# Designing a nanobody against an AlpA family regulator

A phenylalanine on a β-strand lies at the heart of this site on the AlpA family transcriptional regulator from Tamilnaduibacter salinus. The binder is a 121-residue nanobody. All structures and binding effects here are computed, and only experiments could confirm them.

Target: MLKETNTSPHDQTETFLRRHEVEKLTGLGRSTIYLWMRQGHFPRPFKIGPRAVAWKRSSIQAWMDQRGGAA

Starting nanobody: EVQLVESGGGLVQPGGSLRLSCAASGRTSGTSEFGWFRQAPGKGRELVASIEVESGDTYYPDSVEGRFTISRDNAKRMVYLQMNSLRAEDTAVYYCAAIEDLSSAIILLYWGQGTQVTVSS

This is the structural model for those sequences.
């Protein structure tokens, strides 16, 4: 019987967002996203496949949390 | 719901070869691509090979093109990575991945646990 091996969630799945969803969530346009990426002010995307560049959802959320510091 | 188990990693001399295997289980019907990623110490994960399920089209970055080959045995639900002409800079943990498009905007990626490849004299 396997113990604990299939209960490690961080080893199994990760959600990525395509640029259109990132634009929607952040309110940023395509040009601003690219500019801020070059300047080190926005998370860089992860290359998932030949035509698939996408951002980790957790990275976008962290960026928004730091920017939106409502507290 | 996809479960991936890698095997075949190990220690190899420069110029040597290794073949990595990835057994895919669970619900794989939604998977559009399989890929191999690697993560060297202190670096992020990077794609080194991918294969589209429907077309069989493959992709490799320049750093491994001509040396690495991804293949798939659909009937056995296996994904392979043949690595030839290995170099020290290929030293990394290698991860098998299954990629599912949840929607036009959201991608779900399933990872395996990884297998260590070490290229050293």
């Amino acid at each position: 019987m396997l113990k604990e091996t299939n209960t490690s969630p961080h080893d199994q799945t990760e959600t990525f967002l395509r640029r259109h969803e990132v634009e929607k969530l952040t309110g940023l346009g395509r040009s601003t996203i690219y500019l801020w990426m070059r300047q080190g002010h926005f998370p860089r995307p992860f290359k998932i496949g030949p035509r698939a560049v996408a951002w980790k959802r957790s990275s976008i959320q962290a960026w928004m949390d730091q920017r939106g510091g409502a507290a | 719901e996809v479960q991936l188990v890698e095997s075949g990693g190990g220690l190899v001399q420069p110029g040597g070869s290794l073949r990595l295997s990835c057994a895919a289980s669970g619900r794989t019907s939604g998977t559009s691509e399989f890929g191999w990623f690697r993560q060297a110490p202190g670096k992020g994960r990077e794609l080194v090979a991918s294969i589209e399920v429907e077309s069989g089209d493959t992709y490799y970055p320049d750093s491994v093109e001509g040396r690495f080959t991804i293949s798939r045995d659909n009937a056995k639900r296996m994904v392979y990575l043949q690595m030839n002409s290995l170099r020290a800079e290929d030293t990394a943990v290698y991860y098998c991945a299954a990629i599912e498009d949840l929607s036009s905007a959201i991608i779900l990626l399933y990872w395996g646990q990884g297998t260590q490849v070490t290229v050293s004299s």

Numbering runs sequentially along each chain, without an antibody numbering scheme.

That phenylalanine is the target's F16. The binder's CDR3 runs alongside it, with A105, I107, L109 and W111 making backbone hydrogen bonds to target R18, F16, E14 and Q12, respectively. Binder framework residues F37, R45 and L47, with Y59 in CDR2, cover a second stretch, target F46 to P50.

Each candidate adds binder mutations to the baseline, the best design so far, and is compared with it.

## D101Y

Before D101Y goes on the order sheet, is it expected to hurt binding? No, it is predicted to help.

Binder D101 in CDR3 forms a salt bridge with target R18, whereas tyrosine rests against target A52. Binder S104 also loses its hydrogen bond to target R18, and A105 its contact with target E21. Burying nonpolar surface may be worth more than an exposed charge pair. D101Y enters the baseline.

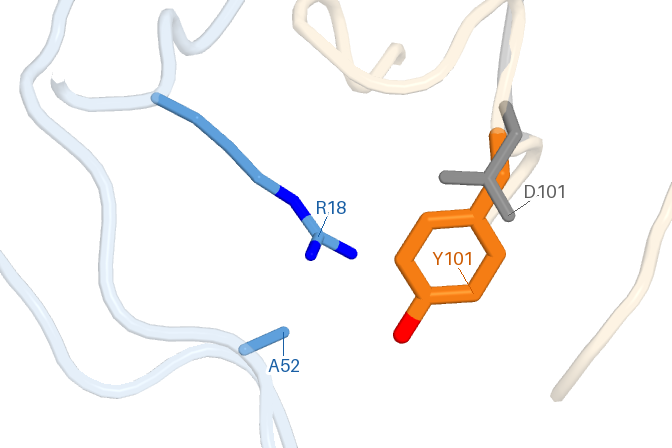
D101Y near target R18 and A52, with the old side chain gray, the new one orange and target residues blue. In every panel, a dashed line is a polar contact in that particular model; a bond that most other predictions lack is treated as absent in the text.

## I107T

With I107T, would you expect a stronger or weaker binder? Much weaker, by prediction.

Binder I107 lies against target R18 and I48 while its backbone pairs with F16. With threonine, no reliable binding pose emerges. A smaller, more polar side chain probably covers this greasy surface poorly.

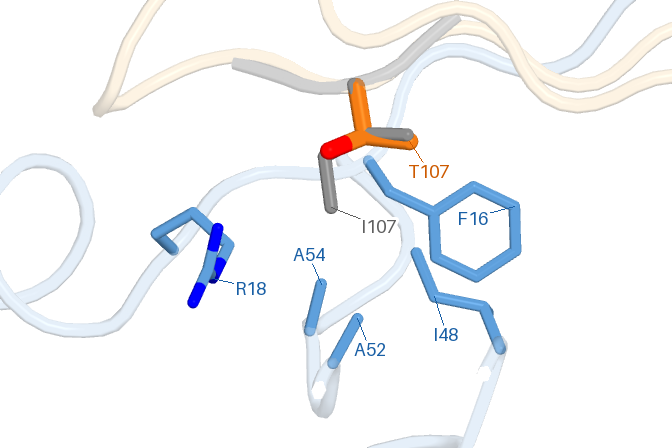
I107T with target F16, R18 and I48.

## S50Y/L109N

Is S50Y/L109N predicted to strengthen or weaken binding? To weaken it sharply.

Binder S50 in CDR2 only grazes target P50, but L109 sits against target F16 and I48. The candidate has no dependable pose. Asparagine may be too polar for that patch, or tyrosine may crowd the interface; this pair cannot tell us which.

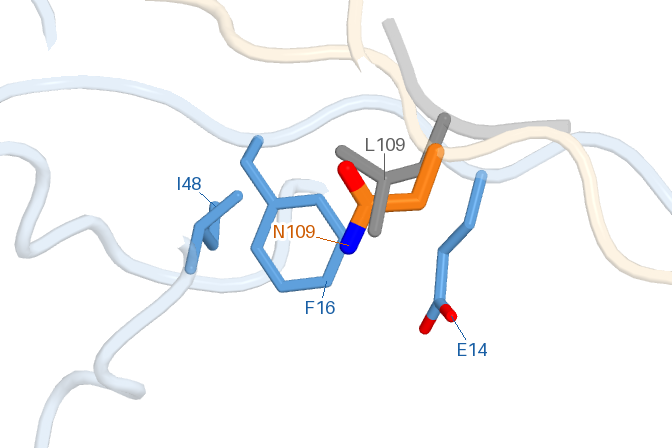
L109N, overlaid on the earlier design's pose, with target E14, F16 and I48.

## I106S/L109P

Would ordering I106S/L109P cost us predicted binding? Yes, a great deal.

Binder I106 lightly brushes target T15 to L17, while L109 pairs its backbone with target E14. The complex can no longer be modelled with confidence. Proline lacks a backbone NH and fits strands badly, so it plausibly disrupts the pairing, though serine may contribute.

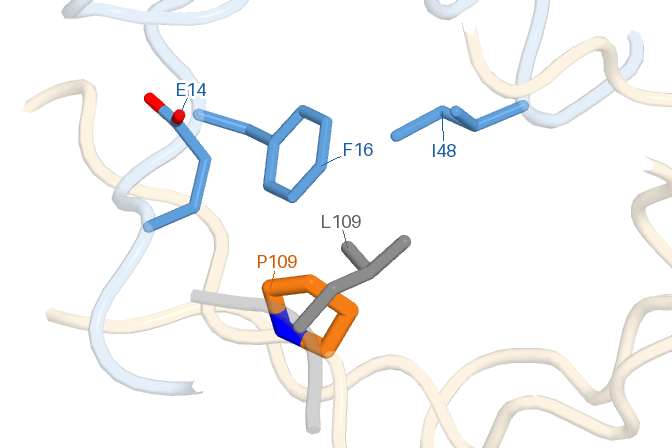
L109P with target E14, F16 and I48.

## E33Q/A105G

If E33Q/A105G were made, would the modelled binder be stronger or weaker? Stronger.

Binder E33 in CDR1 hardly reaches target P50, whereas glutamine hydrogen-bonds to the backbone of target I48. Its amide can donate a hydrogen bond, which glutamate ordinarily cannot. Binder G105 keeps alanine's backbone bond to target R18, and L108 gains contact with target T15. Either mutation could account for the gain, and both join the baseline.

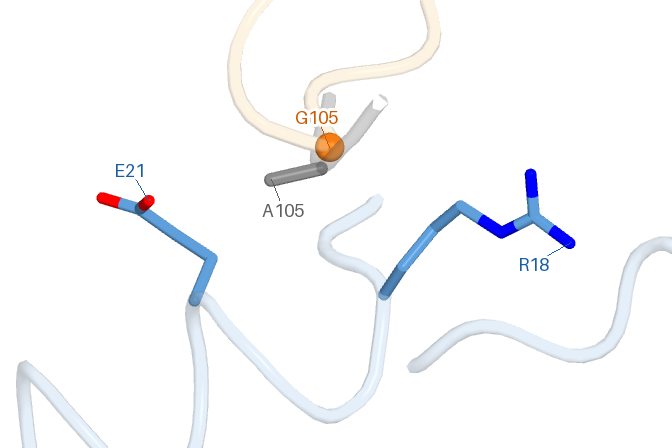
A105G beside target R18 and E21.

## I106E/L108E

Which way is I106E/L108E predicted to move binding? Toward weaker binding.

Binder E106 goes beyond isoleucine's light touch, meeting target T15 and L17 and forming a salt bridge with R57. Binder E108 replaces leucine's packing on target T15 with a hydrogen bond. However, binder G105 loses its backbone bond to target R18, and I107 leaves target I48. The new polar contacts apparently fail to repay those losses.

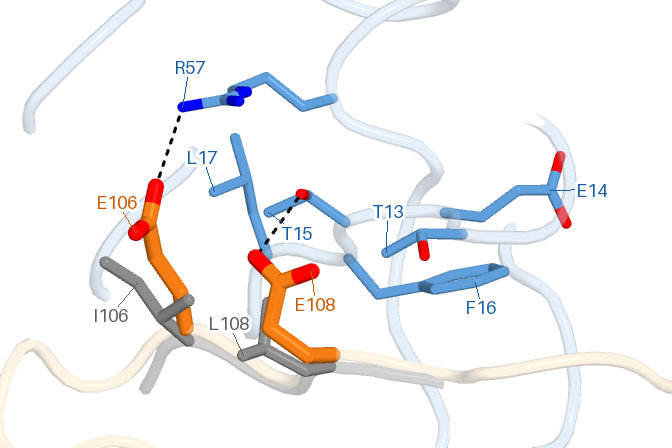
I106E/L108E with target T15, L17 and R57.

## I107L/L109F

Before we order I107L/L109F, should we expect binding to suffer? No, the prediction improves.

Both binder positions keep their backbone bonds. L107 still lies against target R18 but gives up I48, while F109 covers target F16 and I48 as leucine did. Its broader ring may fill that patch better, though the mutations are not separated.

Elsewhere, binder Y59 gains a hydrogen bond to target K47 and contact with G49. Binder I99 leaves target I48, and Y101 leaves target A52, now hydrogen-bonding to R18. This candidate becomes the baseline.

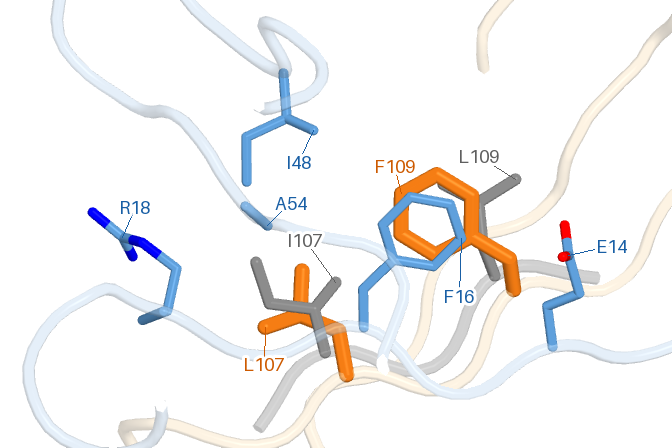
I107L/L109F with target E14, F16, R18 and I48.

## G105T/F109D

Would you expect G105T/F109D to bind more strongly or more weakly? Far more weakly, in the model.

No convincing pose remains. Aspartate puts a negative charge where the binder's ring covered target F16 and I48, close to the acidic E14, which is probably costly. Threonine also adds a branched side chain where glycine bonded to target R18.

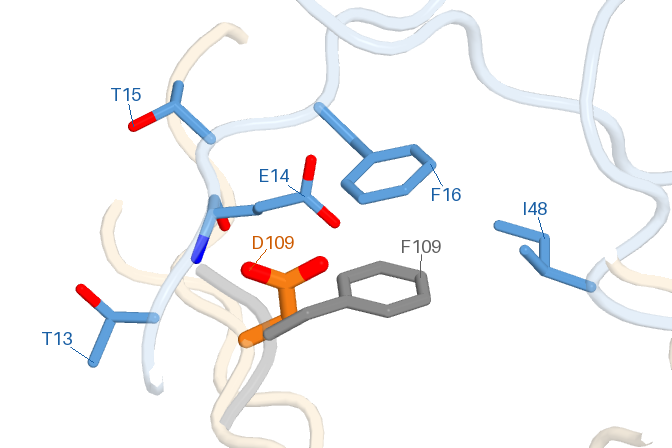
F109D, overlaid on the earlier design's pose, with target E14, F16 and I48.

## Y101R/F109L

Is Y101R/F109L predicted to tighten or loosen binding? To loosen it.

Binder Y101 hydrogen-bonds to target R18, but arginine finds no lasting contact, perhaps because the like charges repel. Binder L109 retains target E14 and F16 but loses I48, and W111 loses target F46. Both mutations remove contacts, so either could be responsible.

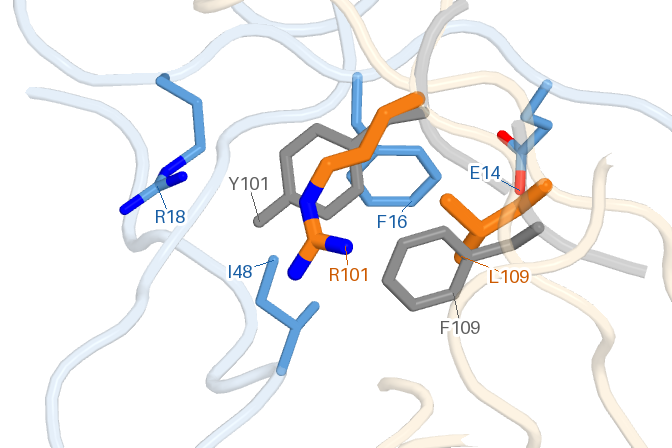
Y101R/F109L with target F16, R18 and I48.

## Y59T

If Y59T goes on the order sheet, does predicted binding suffer? Yes, it does.

Binder Y59 spans target K47, G49 and P50 and hydrogen-bonds to K47. Threonine keeps only P50, and binder Y101 loses its bond to target R18. This lone mutation shows that tyrosine matters here, probably for its reach and flat ring.

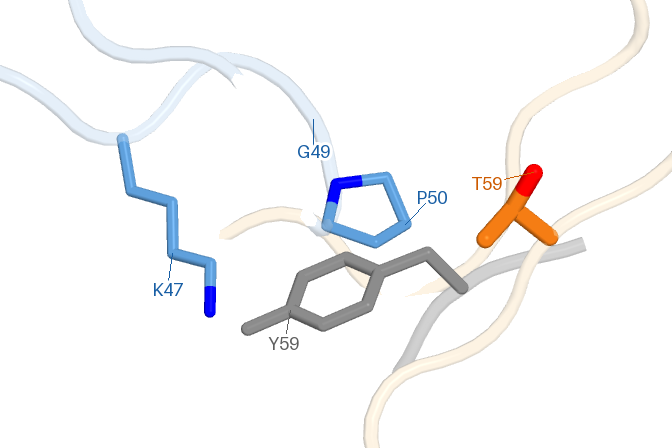
Y59T with target K47, G49 and P50.

## S104Y/L108Y

Does S104Y/L108Y make for a stronger or weaker binder in the model? A much weaker one.

Binder position 104 stays peripheral, skimming target H20 and E21 instead of R18 and H20. Y108 settles against target T15, which leucine only brushes in this baseline, and binder L107 gains packing on target F16. These contacts do not explain the large drop.

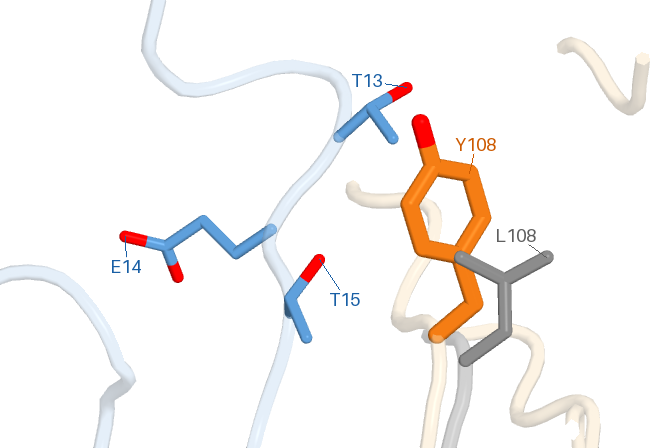
L108Y with target T13, E14 and T15.

## L108F/F109I

Is binding predicted to strengthen or weaken with L108F/F109I? To weaken.

Binder F108 turns a light touch into packing on target T13 and T15, and L107 adds packing on target F16. Binder I109 keeps target E14 and F16 but no longer reaches I48. Extra contact along the strand seems a poor substitute for spanning the hydrophobic patch.

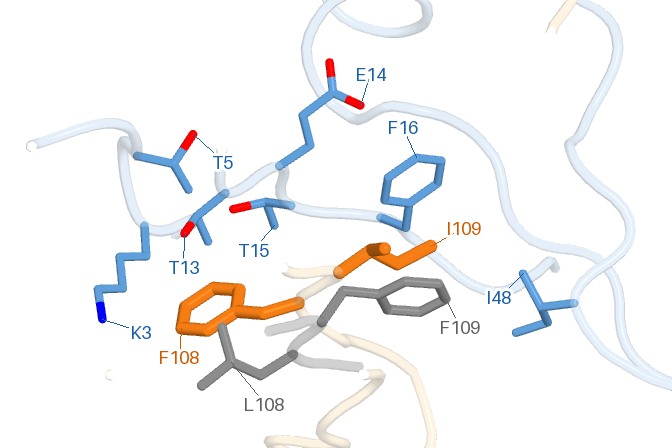
L108F/F109I with target T13, T15, F16 and I48.

## G105V/F109L

Before ordering G105V/F109L, do we expect it to hurt binding? Yes, predicted binding falls steeply.

Binder V105 keeps the backbone bond and adds packing on target R18 and E21. L109 loses target I48, although L107 picks it up. The hydrogen bonds from binder Q33 to target I48 and from Y101 to target R18 both disappear. Valine may shift the loop, but its effect is not isolated.

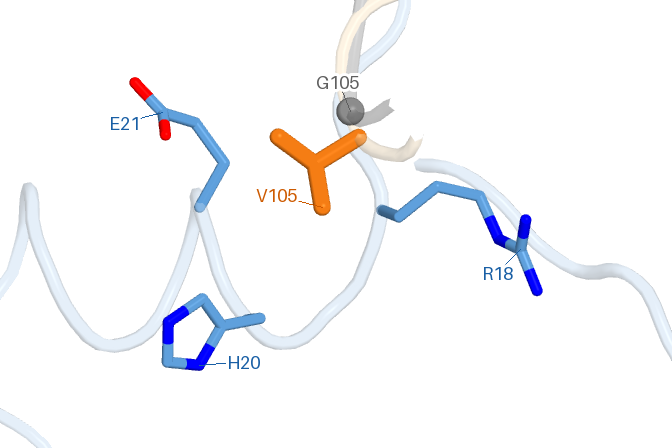
G105V with target R18, H20 and E21.

## G105W/L107Y

Should G105W/L107Y give a stronger or weaker binder? Weaker, according to the prediction.

Both binder backbone bonds survive. W105 adds packing on target R18 and H20, while Y107 adds a hydrogen bond to R18 and contact with I48. Yet binder Q33 and Y101 again lose their hydrogen bonds, suggesting that local gains disturb the wider fit. Tryptophan's candidate fares less badly than valine's, so bulk at 105 alone does not explain the ordering.

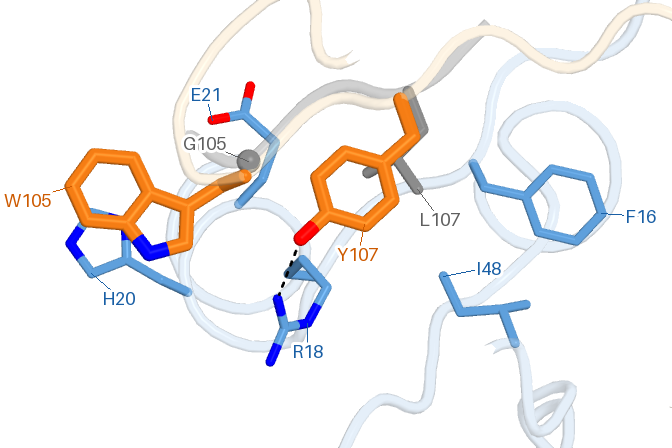
G105W/L107Y with target R18, H20 and I48.

## Y59M/F109I

Does the prediction for Y59M/F109I show stronger or weaker binding? Weaker binding.

Binder M59 holds only target P50, and I109 loses target I48. Binder Y101 and L107 lose their contacts with target R18, while L107 gains packing on F16 and L108 on T13 and T15. Both replacements are hydrophobic, so ring shape probably matters beyond greasiness.

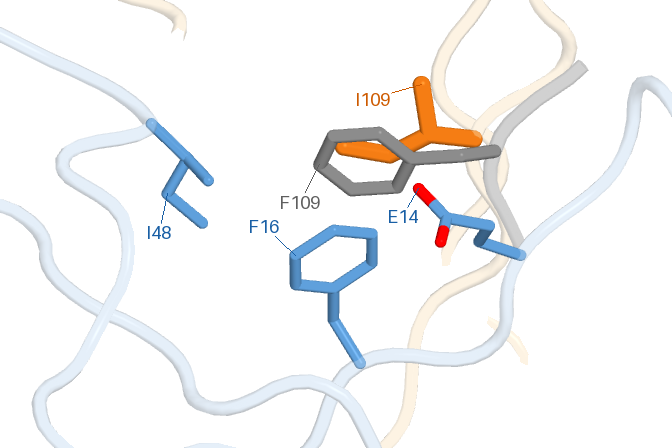
F109I with target E14, F16 and I48.

## I106V/F109R

Would I106V/F109R on the order sheet mean a loss of predicted binding? Yes, a large one.

In this baseline, binder I106 rests against target L17 and E21, and valine shortens it by one carbon. Arginine brings a charge to the patch formed by target F16 and I48. No trustworthy pose results. Arginine is the likelier cause, since it is much the greater chemical change.

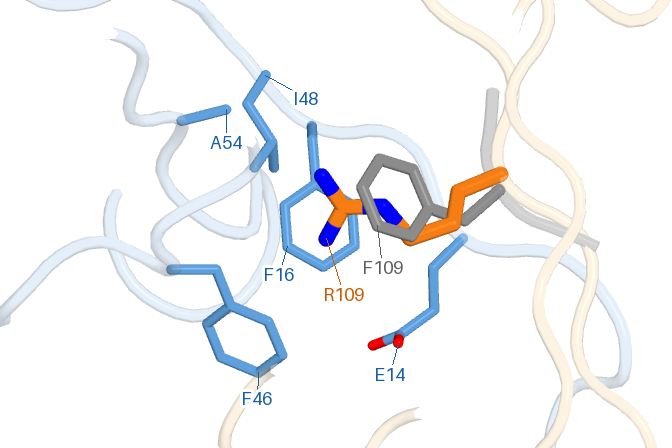
F109R, overlaid on the earlier design's pose, with target E14, F16 and I48.

## Y59K

With Y59K, would you call the modelled binder stronger or weaker? Much weaker.

Lysine keeps target P50 but loses K47 and G49. Binder L47 regains target G49, but Q33 loses its bond to target I48, and Y101 and L107 lose their contacts with target R18. Repulsion from target K47 may explain why lysine fares worse than threonine.

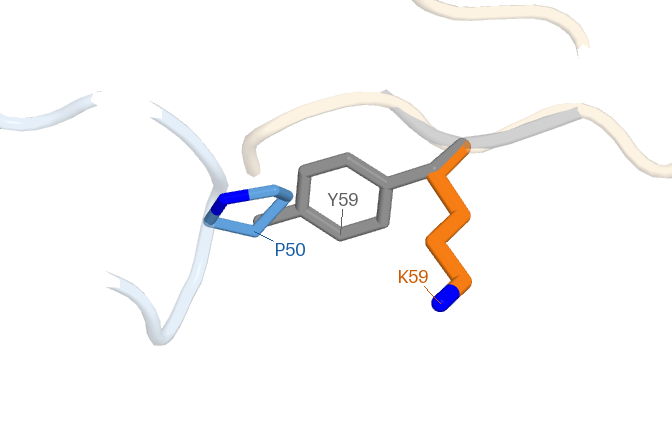
Y59K beside target P50, with the old binder overlaid on the new pose.

## Y59S/F109L

Is Y59S/F109L predicted to strengthen or weaken binding? To weaken it.

Binder S59, like the other replacements there, keeps only target P50. L109 again gives up target I48, which L107 takes over. Binder Y101 loses its bond to target R18, and W111 leaves target F46. The result is consistent with both rings being useful.

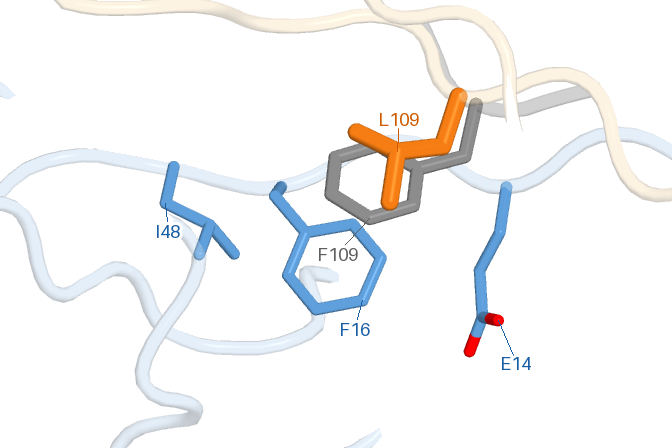
F109L with target E14, F16 and I48.

## What this target wants

The best design carries E33Q/D101Y/A105G/I107L/L109F. It is predicted to bind far better than the starting nanobody, with a confidently modelled interface.

Final nanobody: EVQLVESGGGLVQPGGSLRLSCAASGRTSGTSQFGWFRQAPGKGRELVASIEVESGDTYYPDSVEGRFTISRDNAKRMVYLQMNSLRAEDTAVYYCAAIEYLSSGILLFYWGQGTQVTVSS

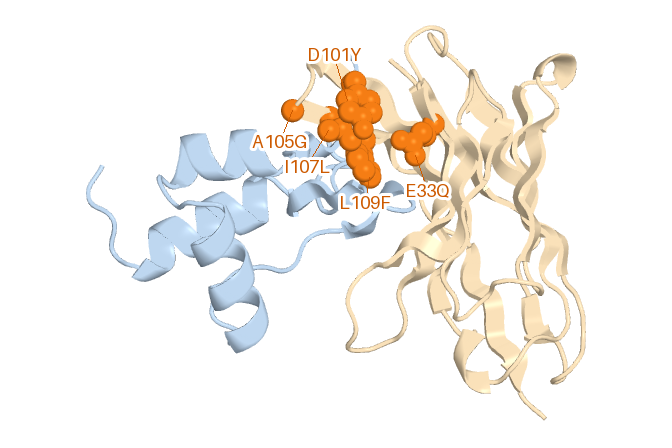
The final complex, with the target pale blue, the binder pale orange and side chains that differ from the start as orange spheres.

The predictions favor a CDR3 that pairs like a strand, with binder positions 105, 107, 109 and 111 bonding to the backbone of target R18, F16, E14 and Q12. Binder F37, R45 and W111 cover target F46, and L47 covers target K47 and I48, though these binder residues are never varied.

They favor hydrophobic side chains at binder 107 and 109, best as leucine with phenylalanine, whose ring spans target F16 and I48. Tyrosine suits binder 59, along target K47 to P50, and binder 101, beside target R18. Glutamine at 33 and glycine at 105 are favored as a pair.

The predictions argue against threonine at binder 107 and against replacing Y59, especially with lysine. With less certainty, because these mutations come in pairs, they discourage polar residues, charges or proline at 109, arginine at 101, larger residues at 105, and acids or extra rings at the loop's flanking positions. Added contacts tend not to pay when the backbone pairing or the hydrogen bonds elsewhere are lost.